Fitting a nanobody to a helix-turn-helix regulator

The target is a helix-turn-helix transcriptional regulator from Chloroflexaceae, possibly just one domain of it. The site spans several helices, their connecting loops and the C-terminal tail.

Target sequence: MRSNMYLLMGRKAQRENRRITLRTVADETNISYYTVNAIATERIREYPKDVLAELCTYFQCGVGDLLTLADVPDLPVEGGK

Starting nanobody: QVQLQESGGGLVQAGGSLRLSCAASGSVDGIASMGWYRQAPGKQREFVAISGDVRTLVAGSVKGRFTISRDNAKNTVYLQMNSLEPEDTAVYYCNVKIGIDFYWGQGTQVTVSA

Structure prediction before any mutation:
């Protein structure tokens, strides 16, 4: 299981024209910095359902965009205006 | 094509309330999320709130004062802003995700006077 959180942070920063750090994610969600960091660095053993739901809402993505199995393809390219 | 129509901005005294609306029209089948961002002069754009399919998220700086809601039948998102403060002064932007595409509104000015 691999975390795409850094990739999603970069994509969100670009589409919103702002900087997004792990601290930003923690401050803008109901998730502690410790937990955000543990997910981003793949040091967490369990992914609480509510934490996943909140991160997917924040990143505007599906669970499969946030978490992938090893050797899966890259995320789809984002579009829009 | 997708069009976003924002409304509800304006001038209000501190302590007052405003309700923003953003209606999406055109090729809007499969809206995944709708949300609000804001940008004050000289600052970066700031997250305010998102309404996803099953969960909403409101930024900590406005939690308890701002409420997001969504009418899926009308493809419209609302931002109820209560207890407004001068620091809430900004251009407010609607953001909509449809499929893999993200769309931004033109923005509506909110000005809160002391």
């Amino acid at each position: 299981m691999r975390s795409n959180m850094y990739l999603l942070m970069g994509r969100k920063a670009q589409r919103e024209n702002r900087r997004i750090t792990l601290r930003t994610v923690a401050d803008e969600t109901n998730i502690s910095y410790y937990t955000v960091n543990a997910i981003a660095t793949e040091r967490i053993r369990e992914y609480p359902k509510d934490v996943l739901a909140e991160l997917c809402t924040y990143f505007q993505c599906g669970v499969g965009d946030l978490l992938t199995l090893a050797d899966v393809p890259d995320l789809p390219v984002e579009g829009g205006k | 094509q997708v069009q976003l129509q924002e409304s509800g901005g304006g001038l209000v005294q501190a302590g007052g309330s405003l309700r923003l609306s953003c209606a999406a029209s055109g090729s809007v089948d499969g809206i995944a999320s709708m949300g609000w961002y804001r940008q004050a002069p000289g600052k970066q754009r700031e997250f305010v709130a998102i309404s996803g399919d099953v969960r909403t998220l409101v930024a900590g700086s406005v939690k308890g004062r701002f409420t997001i809601s969504r009418d899926n039948a009308k493809n419209t998102v609302y931002l109820q802003m209560n207890s407004l403060e001068p620091e809430d002064t900004a251009v407010y932007y609607c953001n909509v995700k449809i499929g893999i595409d993200f769309y931004w509104g033109q923005g509506t000015q909110v000005t809160v006077s002391a």

Every structure and binding outcome here is a prediction from modeled complexes, not a measurement. Numbering runs sequentially along each chain, without an antibody scheme.

Initially, the binder's CDR2 loop lies against the target helix carrying Glu54, Thr57 and Tyr58, while CDR3 reaches target Arg15, Gln60 and, in the tail, Gly79. Each mutant is made from, and judged against, the best design so far, called the parent.

With Gly52His, Asp53Leu and Asp101Asn, the binder is expected to bind far less tightly. In the parent, binder Gly52 grazes target Thr57, Asp53 has no steady partner, and Asp101 rests on target Gly79. The mutant cannot be placed reliably, so contacts cannot single out a cause.

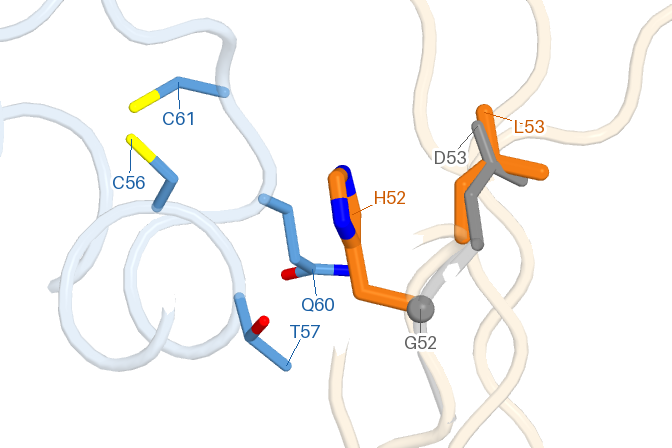
Gly52His and Asp53Leu overlaid on the parent's pose near target Thr57, Gln60 and Cys61, with old side chains gray, new ones orange and target residues blue. Each close-up shows one of several predicted models, with close polar atoms joined by dashes; the description keeps to bonds found in a majority of the models.

The predicted effect of Ile50Ser with Lys97Gln is a large reduction in binding. Binder Ile50 normally leans on target Thr57 and Gln60, while binder Lys97 lies along Gln60 and hydrogen-bonds to its backbone. No convincing complex emerges, perhaps because the shorter side chains leave this patch poorly covered.

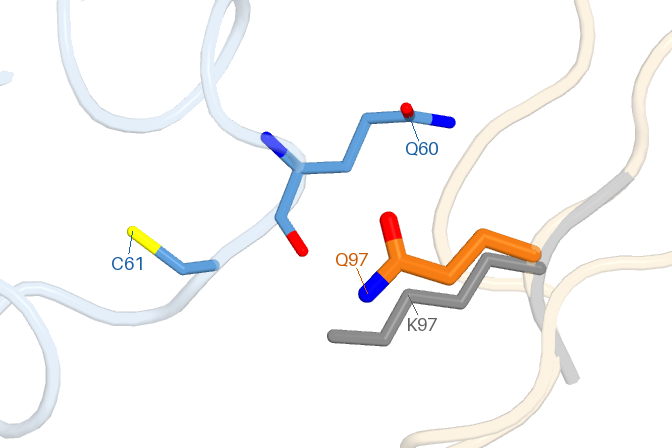
Lys97Gln overlaid on the parent's pose, beside target Gln60 and Cys61.

Relative to the parent, Leu57Pro with Lys97Arg makes a much poorer predicted binder. Its position on the target becomes uncertain. Proline removes the leucine touching target Thr29, Glu54 and Tyr58 and constrains the backbone, while arginine puts a bulkier tip by target Gln60. Either could be responsible.

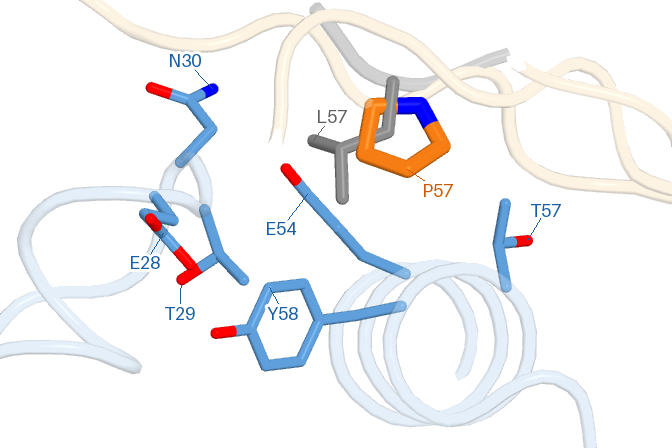
Leu57Pro overlaid on the parent's pose, near target Thr29, Glu54 and Tyr58.

With Gly52His alone, the binder is expected to bind more tightly. Where glycine only brushes target Thr57, histidine sits against Thr57, Gln60 and Cys61 and hydrogen-bonds to the Cys61 backbone. Its polar ring seems to fill unused space. CDR3 also gains contacts with target Pro76, Gly79 and Gly80. This mutant becomes the parent.

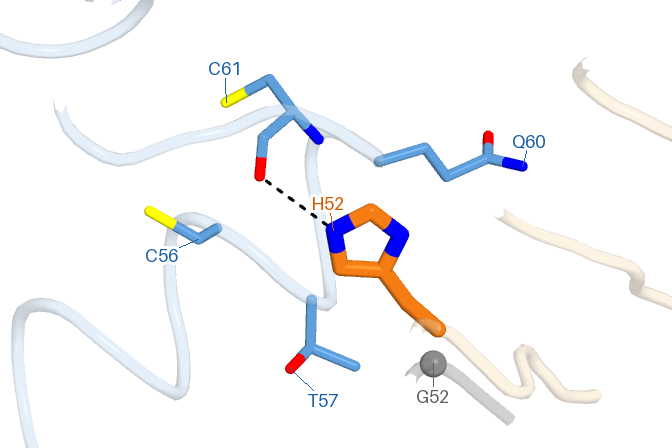
Gly52His beside target Cys56, Thr57, Gln60 and Cys61.

The computed effect of Val54Gly with Asp101Asn is an improvement. Binder position 54 has no steady contact either way. Binder Asn101 keeps the hydrogen bond to the target's Gly79 backbone and adds one to Gly80, while binder Ile100 pairs its backbone with Gly79. An amide, able to both donate and accept hydrogen bonds, may suit the tail, though neither swap is isolated. Both carry forward.

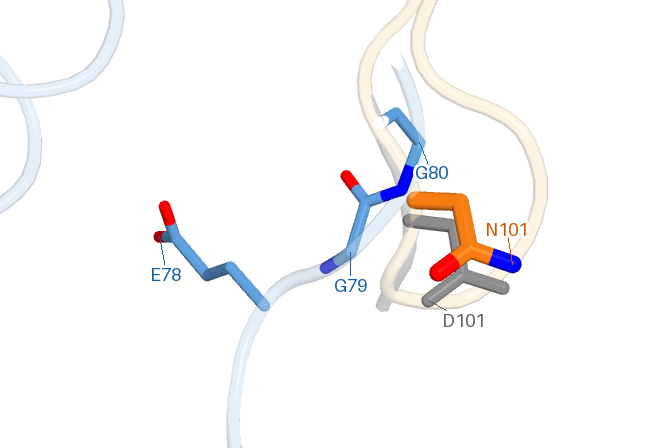
Asp101Asn beside target Glu78, Gly79 and Gly80.

Phe102Asp with Tyr103Phe makes a far poorer binder in the model. Binder Phe102 touches target Arg15, Gln60 and Glu78 and pairs its backbone with Gly79 and Lys81. Aspartate retains only Arg15, forming a salt bridge that apparently cannot cover the losses. Binder Phe103 lets go of target Gly80, and neighboring bonds to the tail disappear too.

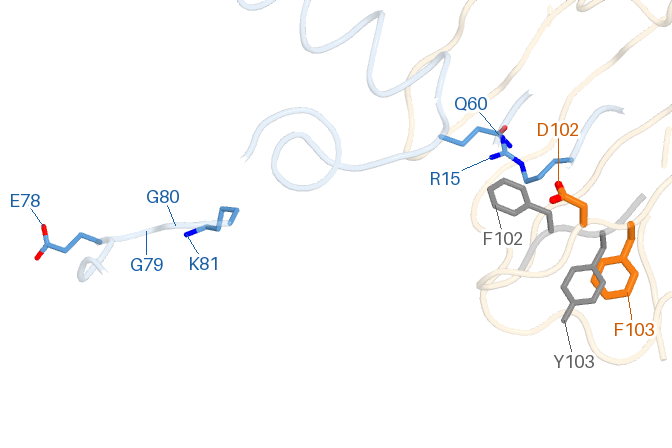
Phe102Asp and Tyr103Phe with target Arg15, Gln60 and Glu78 through Lys81.

With Leu57Phe and Ile100Val, binding is expected to be much weaker. The phenylalanine meets target Glu28 and Thr29 but gives up Glu54 and Tyr58, suggesting a ring fits poorly in leucine's place. Binder Val100 loses target Pro76 and the backbone bond to Gly79, so both swaps may contribute.

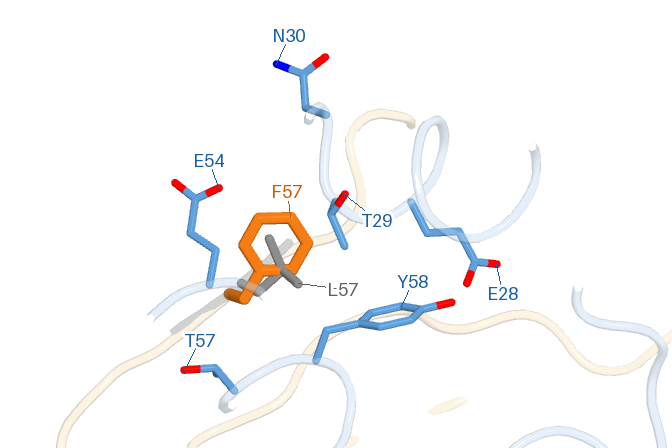
Leu57Phe among target Glu28, Thr29, Glu54 and Tyr58.

The predicted effect of Asp53Leu alone is a large reduction. The mutant finds no dependable placement, yet the parent's aspartate has no steady target contact to lose. The contacts do not explain this result.

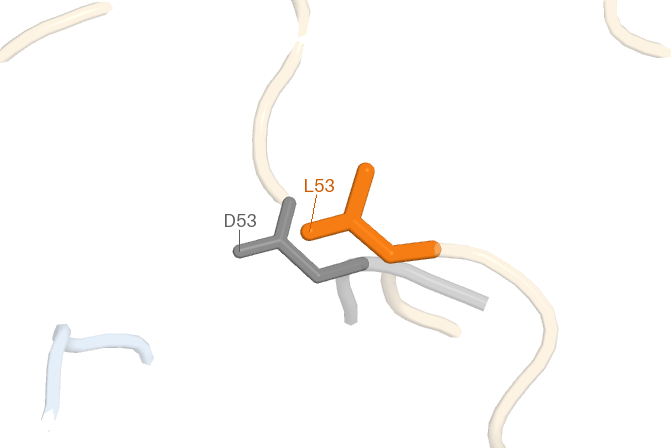
Asp53Leu overlaid on the parent's pose, with no target residue close enough to draw.

Together, Ala32Glu, Asp53Leu and Ile100Ser make a better predicted binder. Binder positions 32 and 53 still lack steady contacts, and Ser100 keeps isoleucine's contact with target Pro76 and backbone bond to Gly79, leaving the gain unexplained. Perhaps the glutamate replaces the lost negative charge, or the serine offsets leucine's greasiness. All three swaps enter the parent.

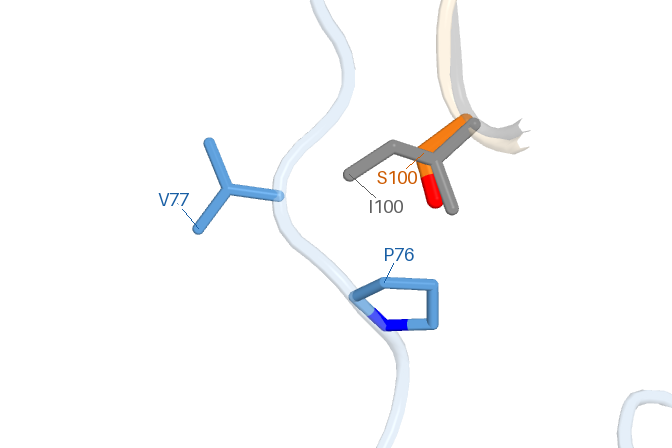
Ile100Ser beside target Pro76 and Val77.

With Arg55Ile, the binder is expected to bind about as tightly. The side chain trades target Ala53 for Thr57, and binder Asn101 loses its bond to target Gly79. The arginine's original salt bridge to target Asp50 is already absent in this parent, which may be why its charge is dispensable. The parent stays.

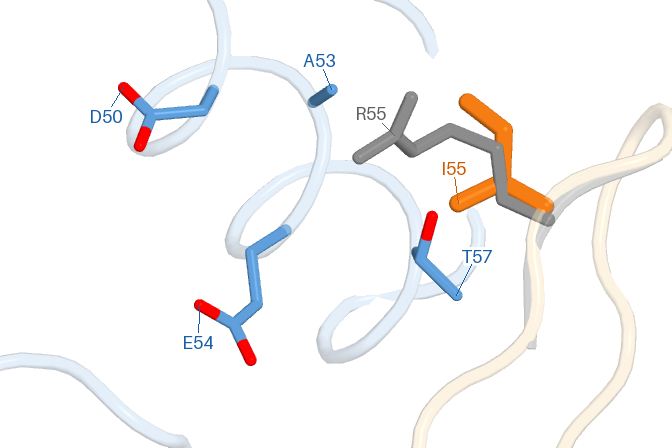
Arg55Ile near target Asp50, Ala53, Glu54 and Thr57.

The modeled effect of Phe102Leu is a reduction in binding. Leucine holds on to target Arg15 but loses Gln60, Glu78 and the backbone bonds to Gly79 and Lys81. Binder Ser100 and Asn101 also release target Gly79. Hydrophobicity alone seems insufficient, and the broad ring may help seat the tail against CDR3.

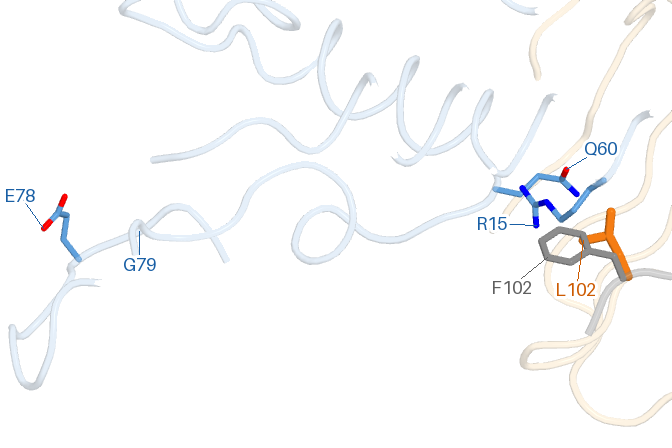
Phe102Leu among target Arg15, Gln60, Glu78 and Gly79.

Relative to the parent, Leu57Ile with Asn101Trp makes a poorer predicted binder. Isoleucine keeps target Glu54 and Tyr58 but exchanges Thr29 for Thr57, which binder Ile50 no longer touches. Tryptophan still lies on target Gly79 and Gly80, without asparagine's hydrogen bond, and binder Tyr103 loses Gly80. The cost could arise in either region.

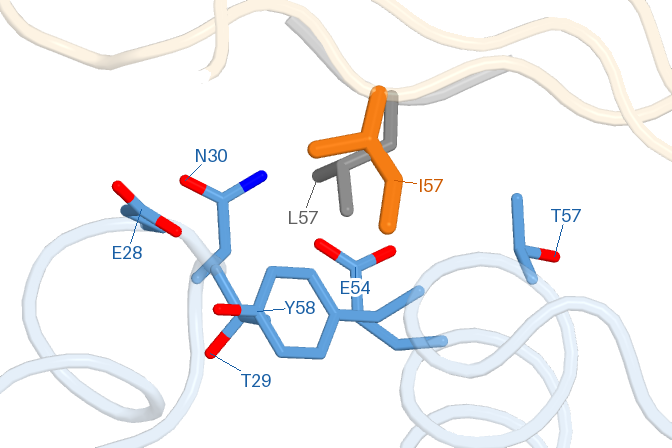
Leu57Ile among target Thr29, Glu54, Thr57 and Tyr58.

With Lys97Gln alone, the binder is expected to bind far less tightly. The whole nanobody sits differently, with the glutamine only skimming target Ala13 and Arg19 instead of resting on Gln60. Lysine's particular shape or charge may help set the binder's orientation.

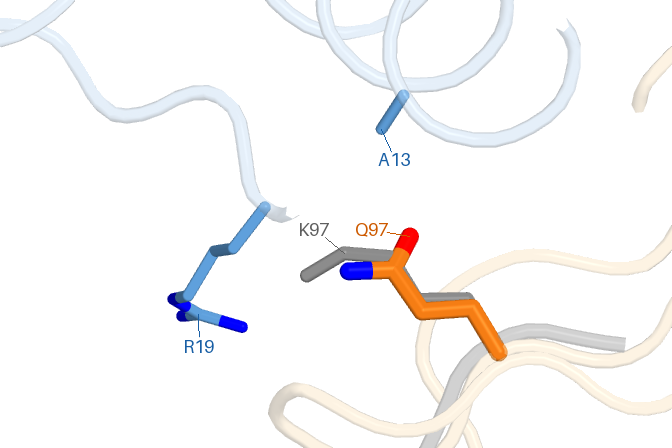
Lys97Gln near target Ala13 and Arg19, with the parent overlaid on the mutant's pose.

The computed effect of Arg55Pro, Leu57Arg and Ser100Glu is a large reduction. Binder Arg57 forms a salt bridge with target Glu54 but abandons Thr29 and Tyr58, and the proline hardly reaches target Thr57. Binder Glu100 leaves the tail, and Asn101 loses target Gly79. The new charge pair appears too little to compensate.

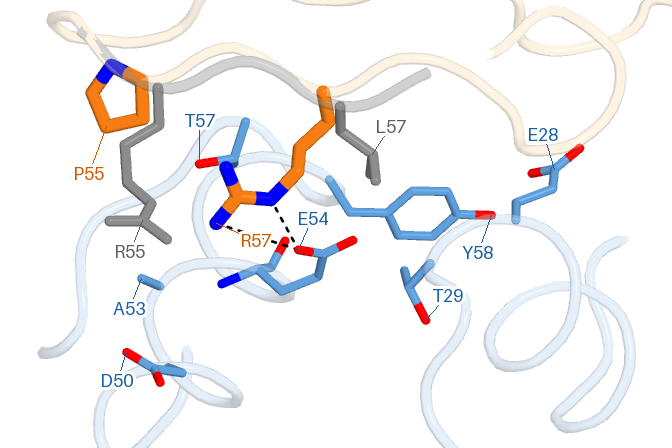
Leu57Arg and Arg55Pro near target Thr29, Ala53, Glu54, Thr57 and Tyr58.

His52Gly, Ser100Ala and Asn101Asp together make a poorer binder in the model. Removing the histidine gives up target Gln60 and Cys61, while binder positions 100 and 101 lose their hold on the tail and Phe102 loses target Glu78 and Gly79. This agrees with histidine's earlier benefit, though the swaps cannot be separated here.

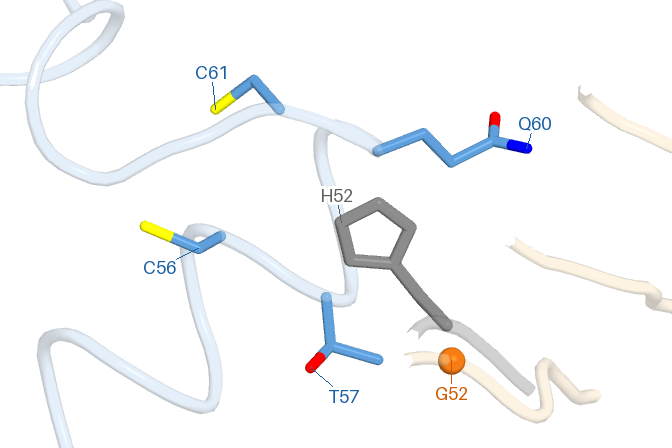
His52Gly beside target Cys56, Thr57, Gln60 and Cys61.

With Thr56Ile, Leu57Asp and Ser100Tyr, binding is expected to be far weaker. No reliable arrangement emerges. The parent's Thr56 scarcely meets target Thr57, whereas its Leu57 and Ser100 both have steady partners. One plausible problem is replacing leucine with a negative charge next to target Glu54.

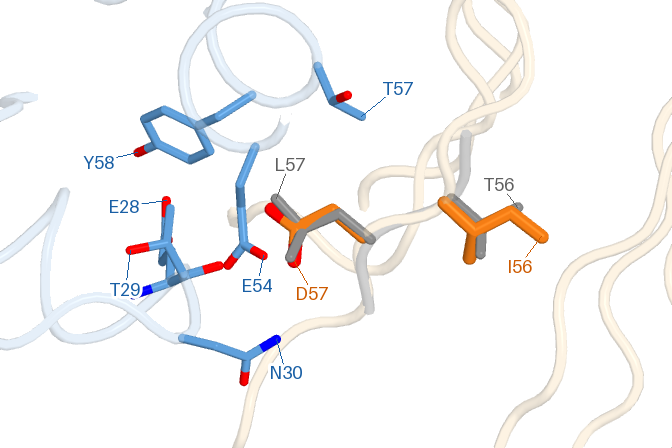
Leu57Asp and Thr56Ile overlaid on the parent's pose, near target Thr29, Glu54, Thr57 and Tyr58.

The predicted effect of Arg55Ser is roughly neutral. Like isoleucine before it, serine touches target Thr57 instead of Ala53, suggesting a position that tolerates quite different side chains. The parent is kept.

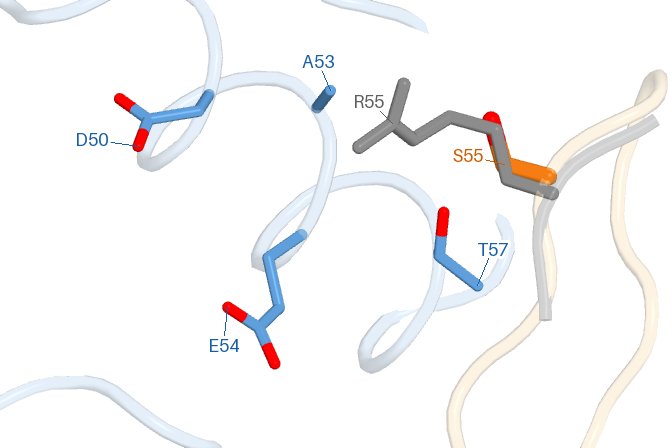
Arg55Ser near target Asp50, Ala53, Glu54 and Thr57.

The best design overall carries Ala32Glu, Gly52His, Asp53Leu, Val54Gly, Ile100Ser and Asp101Asn. It is predicted to bind far better than the starting nanobody, with a confidently modeled interface.

Final sequence: QVQLQESGGGLVQAGGSLRLSCAASGSVDGIESMGWYRQAPGKQREFVAISHLGRTLVAGSVKGRFTISRDNAKNTVYLQMNSLEPEDTAVYYCNVKIGSNFYWGQGTQVTVSA

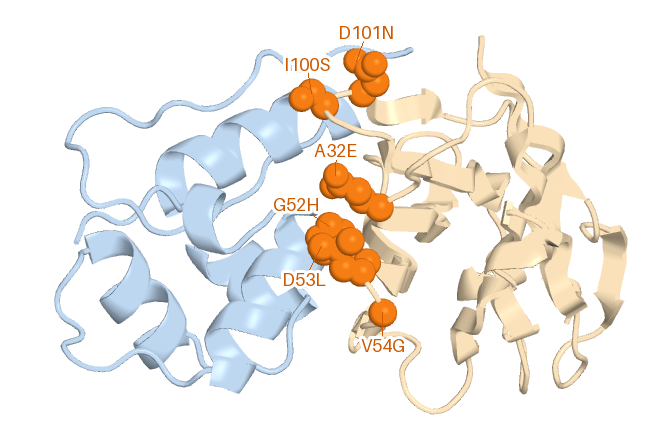
The final complex, with the target pale blue, the binder pale orange and side chains that differ from the start as orange spheres.

The predictions favor a binder that surrounds target Gln60 and holds the tail by its backbone. Around Gln60, that means binder His52, whose ring both fills space and hydrogen-bonds, alongside hydrophobic Ile50 and long, positive Lys97. At the tail, they favor an aromatic ring at binder position 102, with Ser100, Asn101 and Tyr103 as its neighbors, although those three are never changed alone. Binder Leu57 suits the patch formed by target Thr29, Glu54 and Tyr58: every replacement fares worse, though always in company with other swaps. Binder Ser33, Tyr37, Gln44, Phe47, Lys63, Asn95 and Trp104 add contacts whose importance is untested.

The models argue against removing the binder's rings at 52 and 102, replacing Lys97, or trading close packing for a lone salt bridge. Binder position 55 accepts arginine, isoleucine or serine, while Leu53 is favored only together with Glu32 and Ser100, so even a swap with no steady target contact needs judging in context.